Scientist: The target is an AlpA family phage regulatory protein from Acinetobacter: MSGPYLKTTEVGQRYGGVSGRTLHRWQQTRDFPKPAISYRGGASLWKIEDLEDWEQKQFTQLGTA

The starting antibody Fv, with heavy (HC) and light (LC) chains each numbered sequentially, is: VH: QVQLVQSGAEMKKPGASVKVSCKASGYTFTKHVIHWVRQAPGQGLEWMGWINPSNGLTNYAQKFQDWVTMTRDTSINTAYMELRLRSDDTAVYYCARNSPENIADALGDWGQGTLVTVSS VL: DIQMTQSPSFLSASVGDRVTITCRASQGVSSELAWYQQKPGKAPKLLIYAASSLYRGVPSRFGGSGSGTEFTLTISSLQPEDFATYYCQQVDEEPFTFGPGTKVEIK

All structures and binding effects here are computed predictions, not measurements.

Does the HC N98->R/E101->N/I103->V variant bind more tightly than the starting design?

Colleague: Yes, it is predicted to, and it becomes the working design. In CDR-H3, HC R98 lies against target R30 despite their like charges, while HC D105 loses its salt bridge there. HC N101 gives up a faint touch on target L62, and HC V103 keeps target Y15 but leaves W26. These contacts don't readily explain the gain.

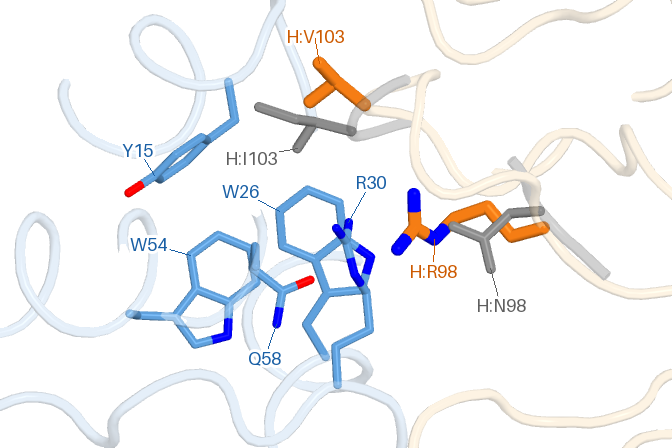
HC I103->V and N98->R near target Y15, W26 and R30, with old side chains gray, new ones orange and target residues blue. In every panel, a dashed line is a polar contact in that particular model; some don't hold up in repeat predictions, and the text doesn't count them.

Scientist: Can you tell me whether HC S54->K/R98->E improves affinity?

Colleague: No, predicted affinity is steady, so the working design stays. HC K54 reaches from CDR-H2 to target D31, and HC E98 and D105 both pair with target R30. The new salt bridges may only repay the cost of taking their charges out of water.

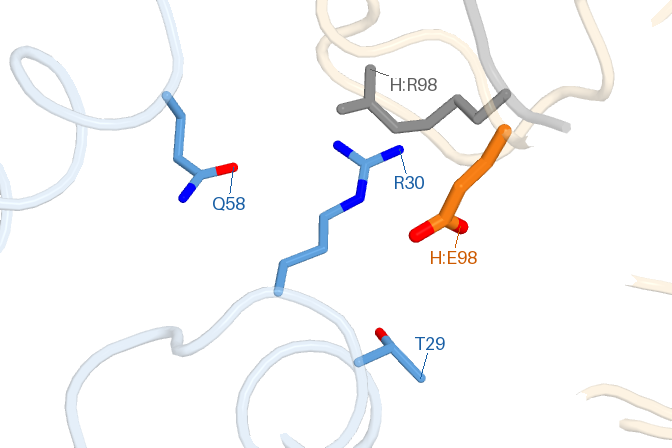
HC R98->E beside target T29, R30 and Q58.

Scientist: Should I expect HC R98->Q/LC S30->H to leave binding intact, or change it?

Colleague: Expect a change for the worse. HC Q98 still rests on target R30. In CDR-L1, LC H30 trades serine's hydrogen bond to the target G17 backbone for contact with S19. LC E93 and E94 also let go of target R21 and R25, which may contribute.

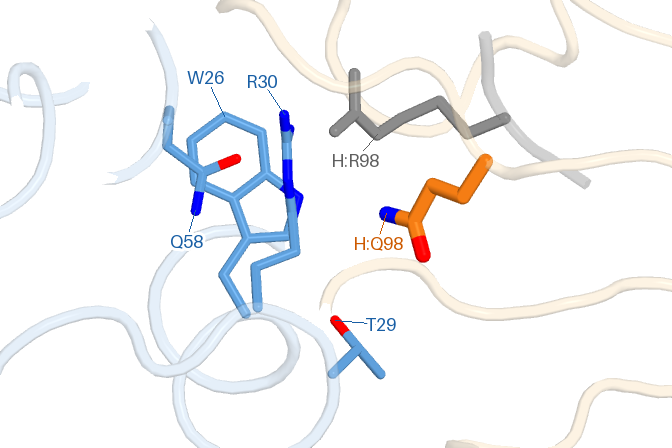
HC R98->Q near target W26, T29 and R30.

Scientist: Does HC L57->K/HC N102->T/LC S31->K bind more tightly than the working design?

Colleague: No, about as tightly in the model, and it isn't kept. HC K57 touches target Q28 less than leucine does, HC T102 just reaches target R30, and LC K31 skims target G16 and G17 as serine does. HC D105 regains its bridge to target R30, without net benefit.

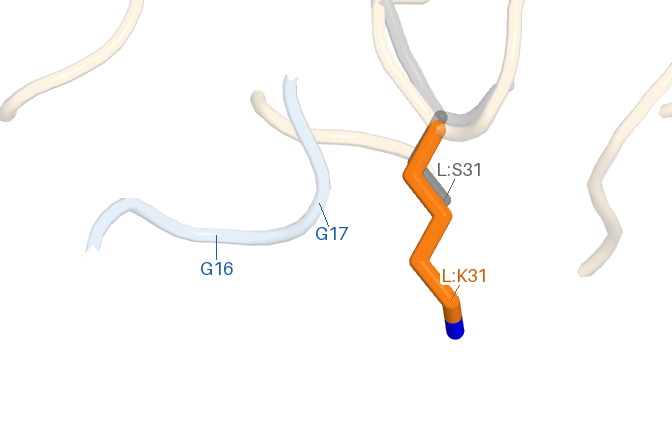
LC S31->K beside target G16 and G17.

Scientist: Does HC D105->E/LC V91->T improve affinity?

Colleague: No, predicted affinity drops, and the variant can't be placed reliably. In the working design, HC D105 pairs with target R25 and hydrogen-bonds to W26, while the LC V91 backbone also holds target R25. A longer acid or a newly polar neighbour might disturb that arrangement.

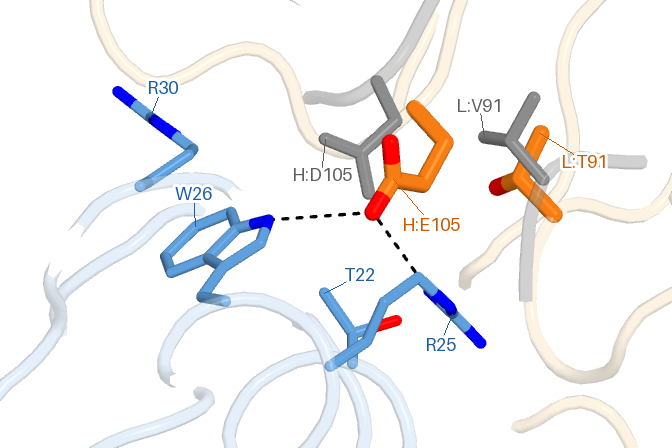
HC D105->E and LC V91->T around target R25 and W26.

Scientist: Would HC R98->W/LC E32->L/LC D92->Y preserve binding or change it?

Colleague: Predicted binding is far worse, with no trustworthy pose. LC E32 normally hydrogen-bonds to target S19 and T22, and LC D92, in CDR-L3, engages target S19, R21 and R25. Removing both acids probably undoes this polar network, though the bulky HC W98 could also matter.

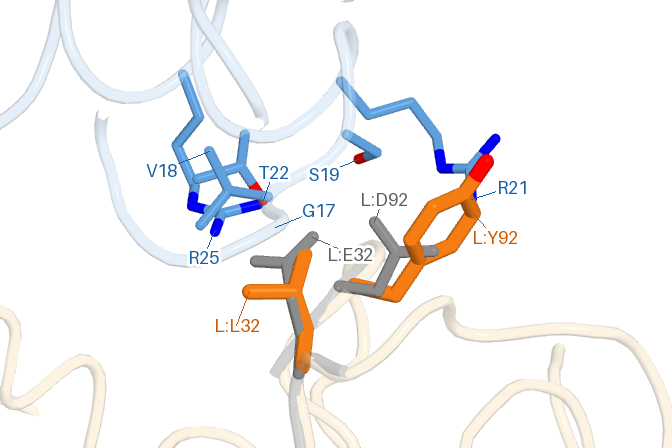
LC D92->Y and E32->L, overlaid on the earlier pose, near target S19, R21, T22 and R25.

Scientist: Is HC R98->E/LC S30->K/LC D92->N a tighter binder than the working design?

Colleague: No, it is modelled as weaker. HC E98 and D105 bridge to target R30, but LC K30 loses the bond to target G17 and leans on S19. LC N92, similar in size to aspartate but neutral, only grazes its former partners, suggesting that the charge matters there.

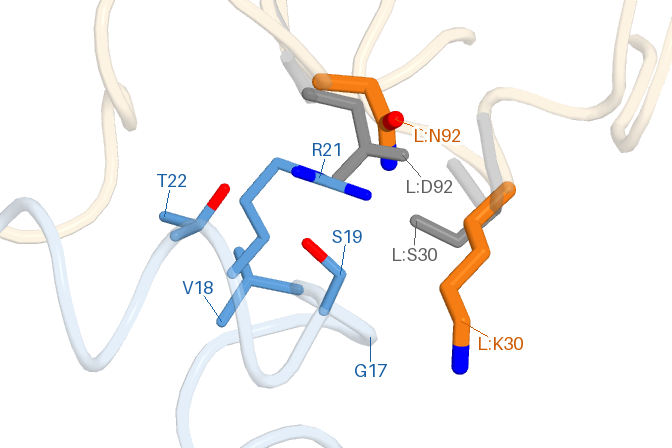
LC D92->N and S30->K near target G17, S19 and R21.

Scientist: Tell me whether LC S31->Y/D92->R/E94->L improves affinity.

Colleague: No, computed affinity falls sharply, and the binding geometry is uncertain. Two acids disappear from beside target R21 and R25, and LC R92 brings a positive charge, so repulsion is plausible. The role of LC Y31, at a position that scarcely touches the target in the working design, is unclear.

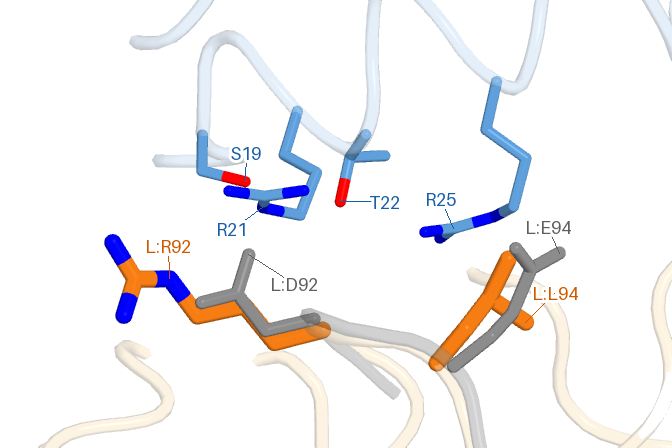
LC D92->R and E94->L near target R21 and R25.

Scientist: Should HC K31->V/V103->T leave binding intact, or change it?

Colleague: Leave it intact, by prediction, so the working design stands. HC V31 gives CDR-H1 a contact with target Q61, while the more polar HC T103 loses target Y15 and the backbone bond to R30. The two effects may cancel, or both may be small.

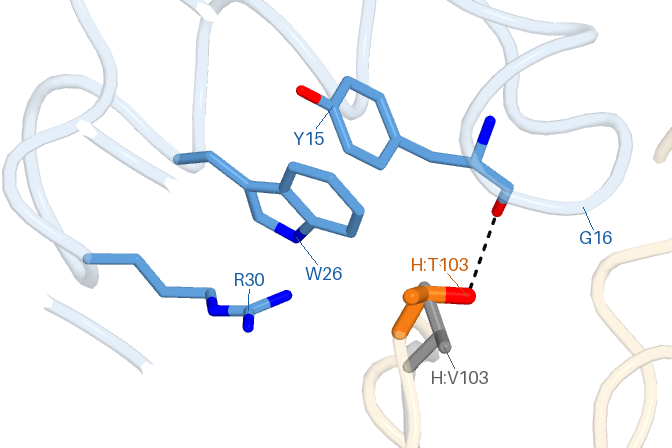
HC V103->T near target Y15, W26 and R30.

Scientist: Does HC R98->K/LC G28->R/LC F96->M bind more tightly?

Colleague: No, far less tightly in the prediction, which offers no dependable pose. LC R28 adds positive charge near target R21, LC M96 removes an aromatic ring from against target R25, and HC K98 replaces the arginine lying on target R30. Any of these could contribute.

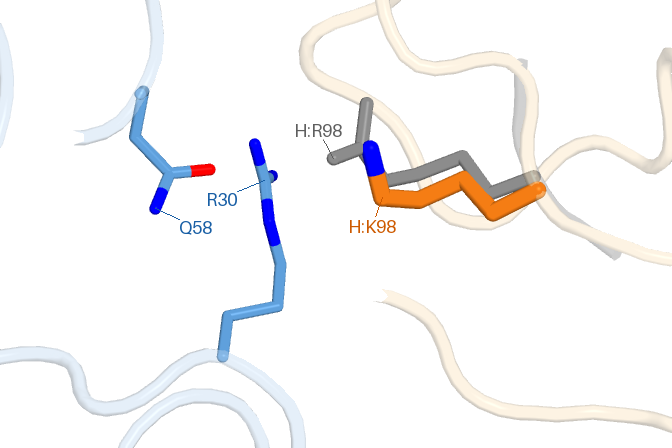
HC R98->K, overlaid on the earlier pose, near target R30 and Q58.

Scientist: Is affinity any better with HC L57->K/HC N102->T/LC S30->L?

Colleague: Yes, predicted affinity improves, and all three substitutions carry forward. LC L30 exchanges one hydrogen bond for packing across target G17, V18 and S19. HC K57 stays against target Q28, and HC T102 brushes target R30 and F59. The same HC pair brings no gain in the step with LC S31->K, which points to leucine's broader nonpolar contact.

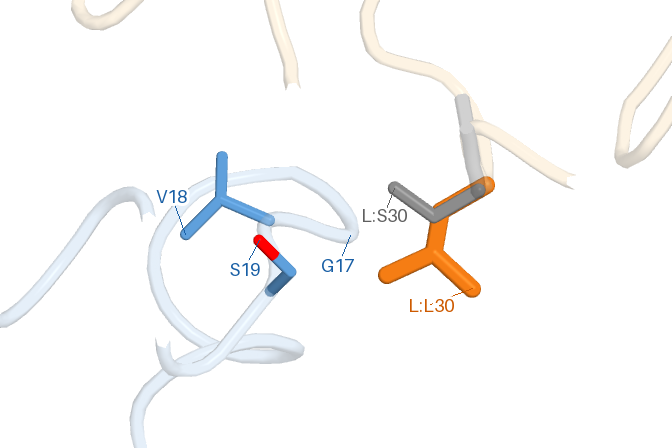
LC S30->L beside target G17, V18 and S19.

Scientist: Will HC S54->K/HC S99->A/LC E93->D leave binding as it is, or change it?

Colleague: Change it for the better, in the model, and this becomes the working design. HC K54 forms a salt bridge with target D31 where serine has no contact. HC A99 remains off the target, and the shorter LC D93 still pairs with target R21. The new bridge is a tempting explanation, but it gives no net gain alongside HC R98->E, so credit stays with the set.

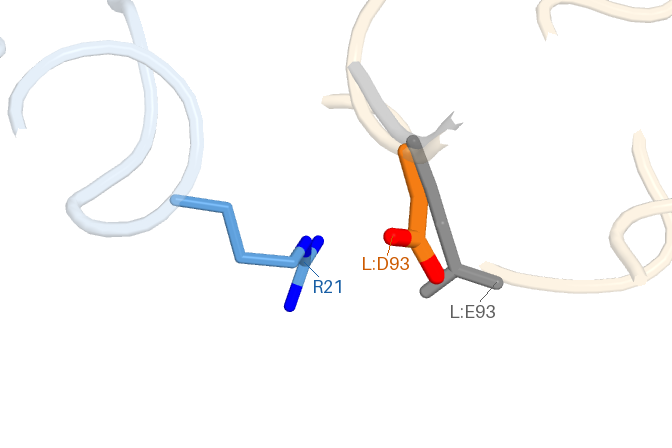
LC E93->D beside target R21.

Scientist: Does HC D105->E/LC D92->E bind more tightly than this working design?

Colleague: No, less tightly by prediction, although both charges remain. LC E92 keeps its partners and adds a hydrogen bond to target T22. HC E105 holds target R25 but loses W26, and LC L30 and E32 slip off target V18. Side-chain length appears to matter at one or both sites.

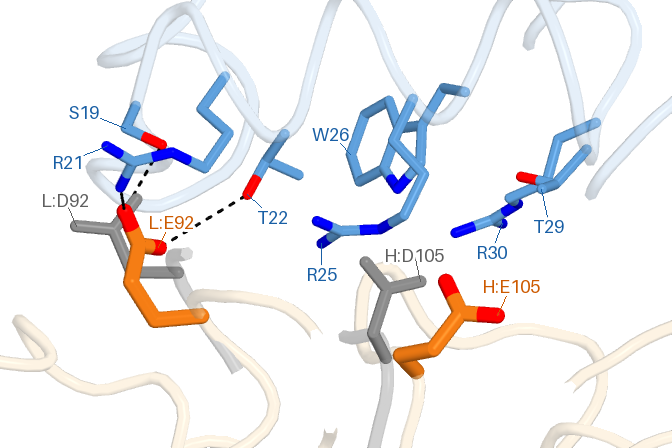
LC D92->E and HC D105->E near target R21, T22, R25 and W26.

Scientist: Can you say whether HC H32->S/A104->T improves affinity?

Colleague: Yes, computed affinity improves, and both are kept. HC position 32 has no lasting target contact before or after, and HC T104 only grazes target R30. LC D93 even loses its bridge to target R21, and HC D105 its packing against target W26, so the contacts leave this gain unexplained.

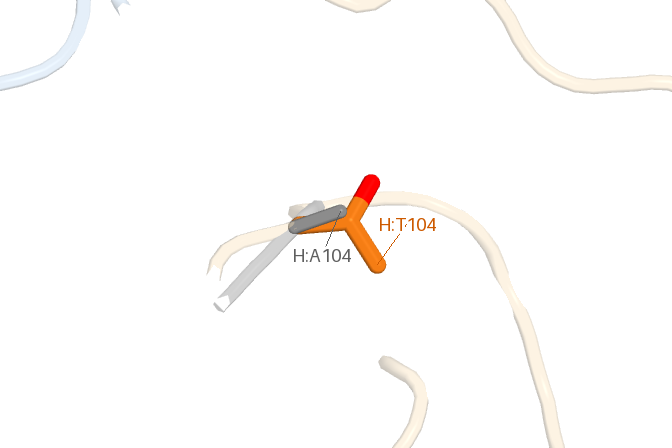
HC A104->T, with no target residue close enough to draw.

Scientist: Should I expect binding to hold or change with HC K57->L/R98->V/V103->I?

Colleague: Expect it to worsen. HC L57 cannot make the hydrogen bond that lysine now donates to target Q28, and the short HC V98 hardly reaches target R30. HC I103 meets target Y15 and F59 as valine does, so the other two look likelier causes.

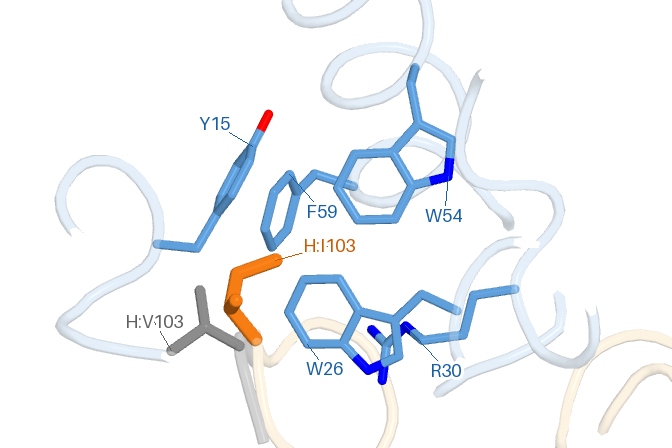
HC V103->I near target Y15, W26 and F59.

Scientist: Does HC N101->S/LC G28->P/LC D92->S tighten binding?

Colleague: No, predicted binding is much weaker. HC S101 and LC P28 lose only marginal contacts, though proline may reshape its loop. LC S92 loses the salt bridge to target R21 and the hydrogen bonds to S19 and R25. LC D93 pairs with target R21 again, apparently without compensating.

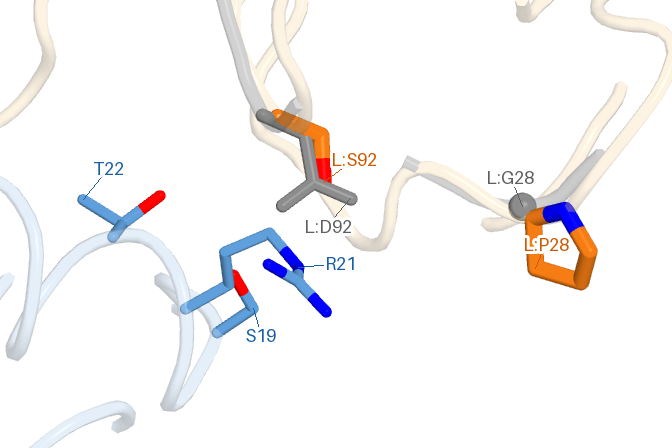
LC D92->S and G28->P near target S19, R21 and T22.

Scientist: Does HC K57->L/N101->E/V103->I improve affinity?

Colleague: No, modelled affinity drops steeply. HC L57 touches target Q28 without hydrogen-bonding, HC E101 grazes target L62 instead of Q58 and F59, and the backbone bond to target R30 passes from HC T102 to I103. The other step containing HC K57->L/V103->I loses less, hinting that glutamate at HC 101 is costly, though its faint contact doesn't show why.

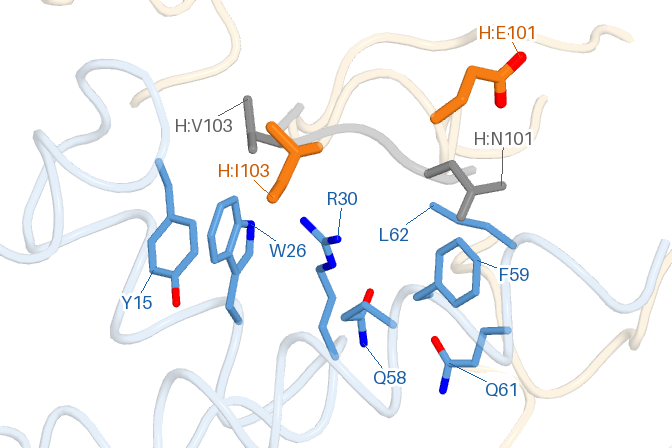
HC V103->I and N101->E near target Y15, R30, F59 and L62.

Scientist: Which design is best overall?

Colleague: The one carrying HC H32->S/S54->K/L57->K/N98->R/S99->A/E101->N/N102->T/I103->V/A104->T and LC S30->L/E93->D. It has a confidently modelled interface and is predicted to bind far better than the start: VH: QVQLVQSGAEMKKPGASVKVSCKASGYTFTKSVIHWVRQAPGQGLEWMGWINPKNGKTNYAQKFQDWVTMTRDTSINTAYMELRLRSDDTAVYYCARRAPNTVTDALGDWGQGTLVTVSS VL: DIQMTQSPSFLSASVGDRVTITCRASQGVLSELAWYQQKPGKAPKLLIYAASSLYRGVPSRFGGSGSGTEFTLTISSLQPEDFATYYCQQVDDEPFTFGPGTKVEIK

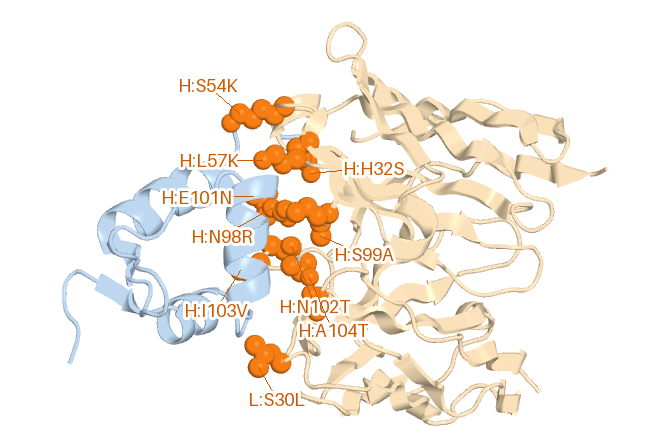
The whole final complex, with the target pale blue, the binder pale orange and changed side chains as orange spheres.

Scientist: What does this target want from a binder?

Colleague: The predictions favor acids around target S19, R21, T22 and R25: aspartates at LC 92 and HC 105, and glutamate at LC 32. Every variant replacing either aspartate fares worse, though always with other substitutions present.

They also favor leucine at LC 30 across target G17 to S19, and retain LC F96 against target R25, HC V33 and W50 against target T29, and HC V103 against target Y15 and F59. Lysines at HC 54 and 57 suit target D31 and Q28, while the HC T102 backbone holds target R30.

They argue against lengthening those aspartates, adding positive charge near target R21 and, tentatively, restoring glutamate at HC 101. Charge matching alone is an incomplete guide: HC R98 sits beside target R30, and no variant replacing it is predicted to bind better, even with glutamate there.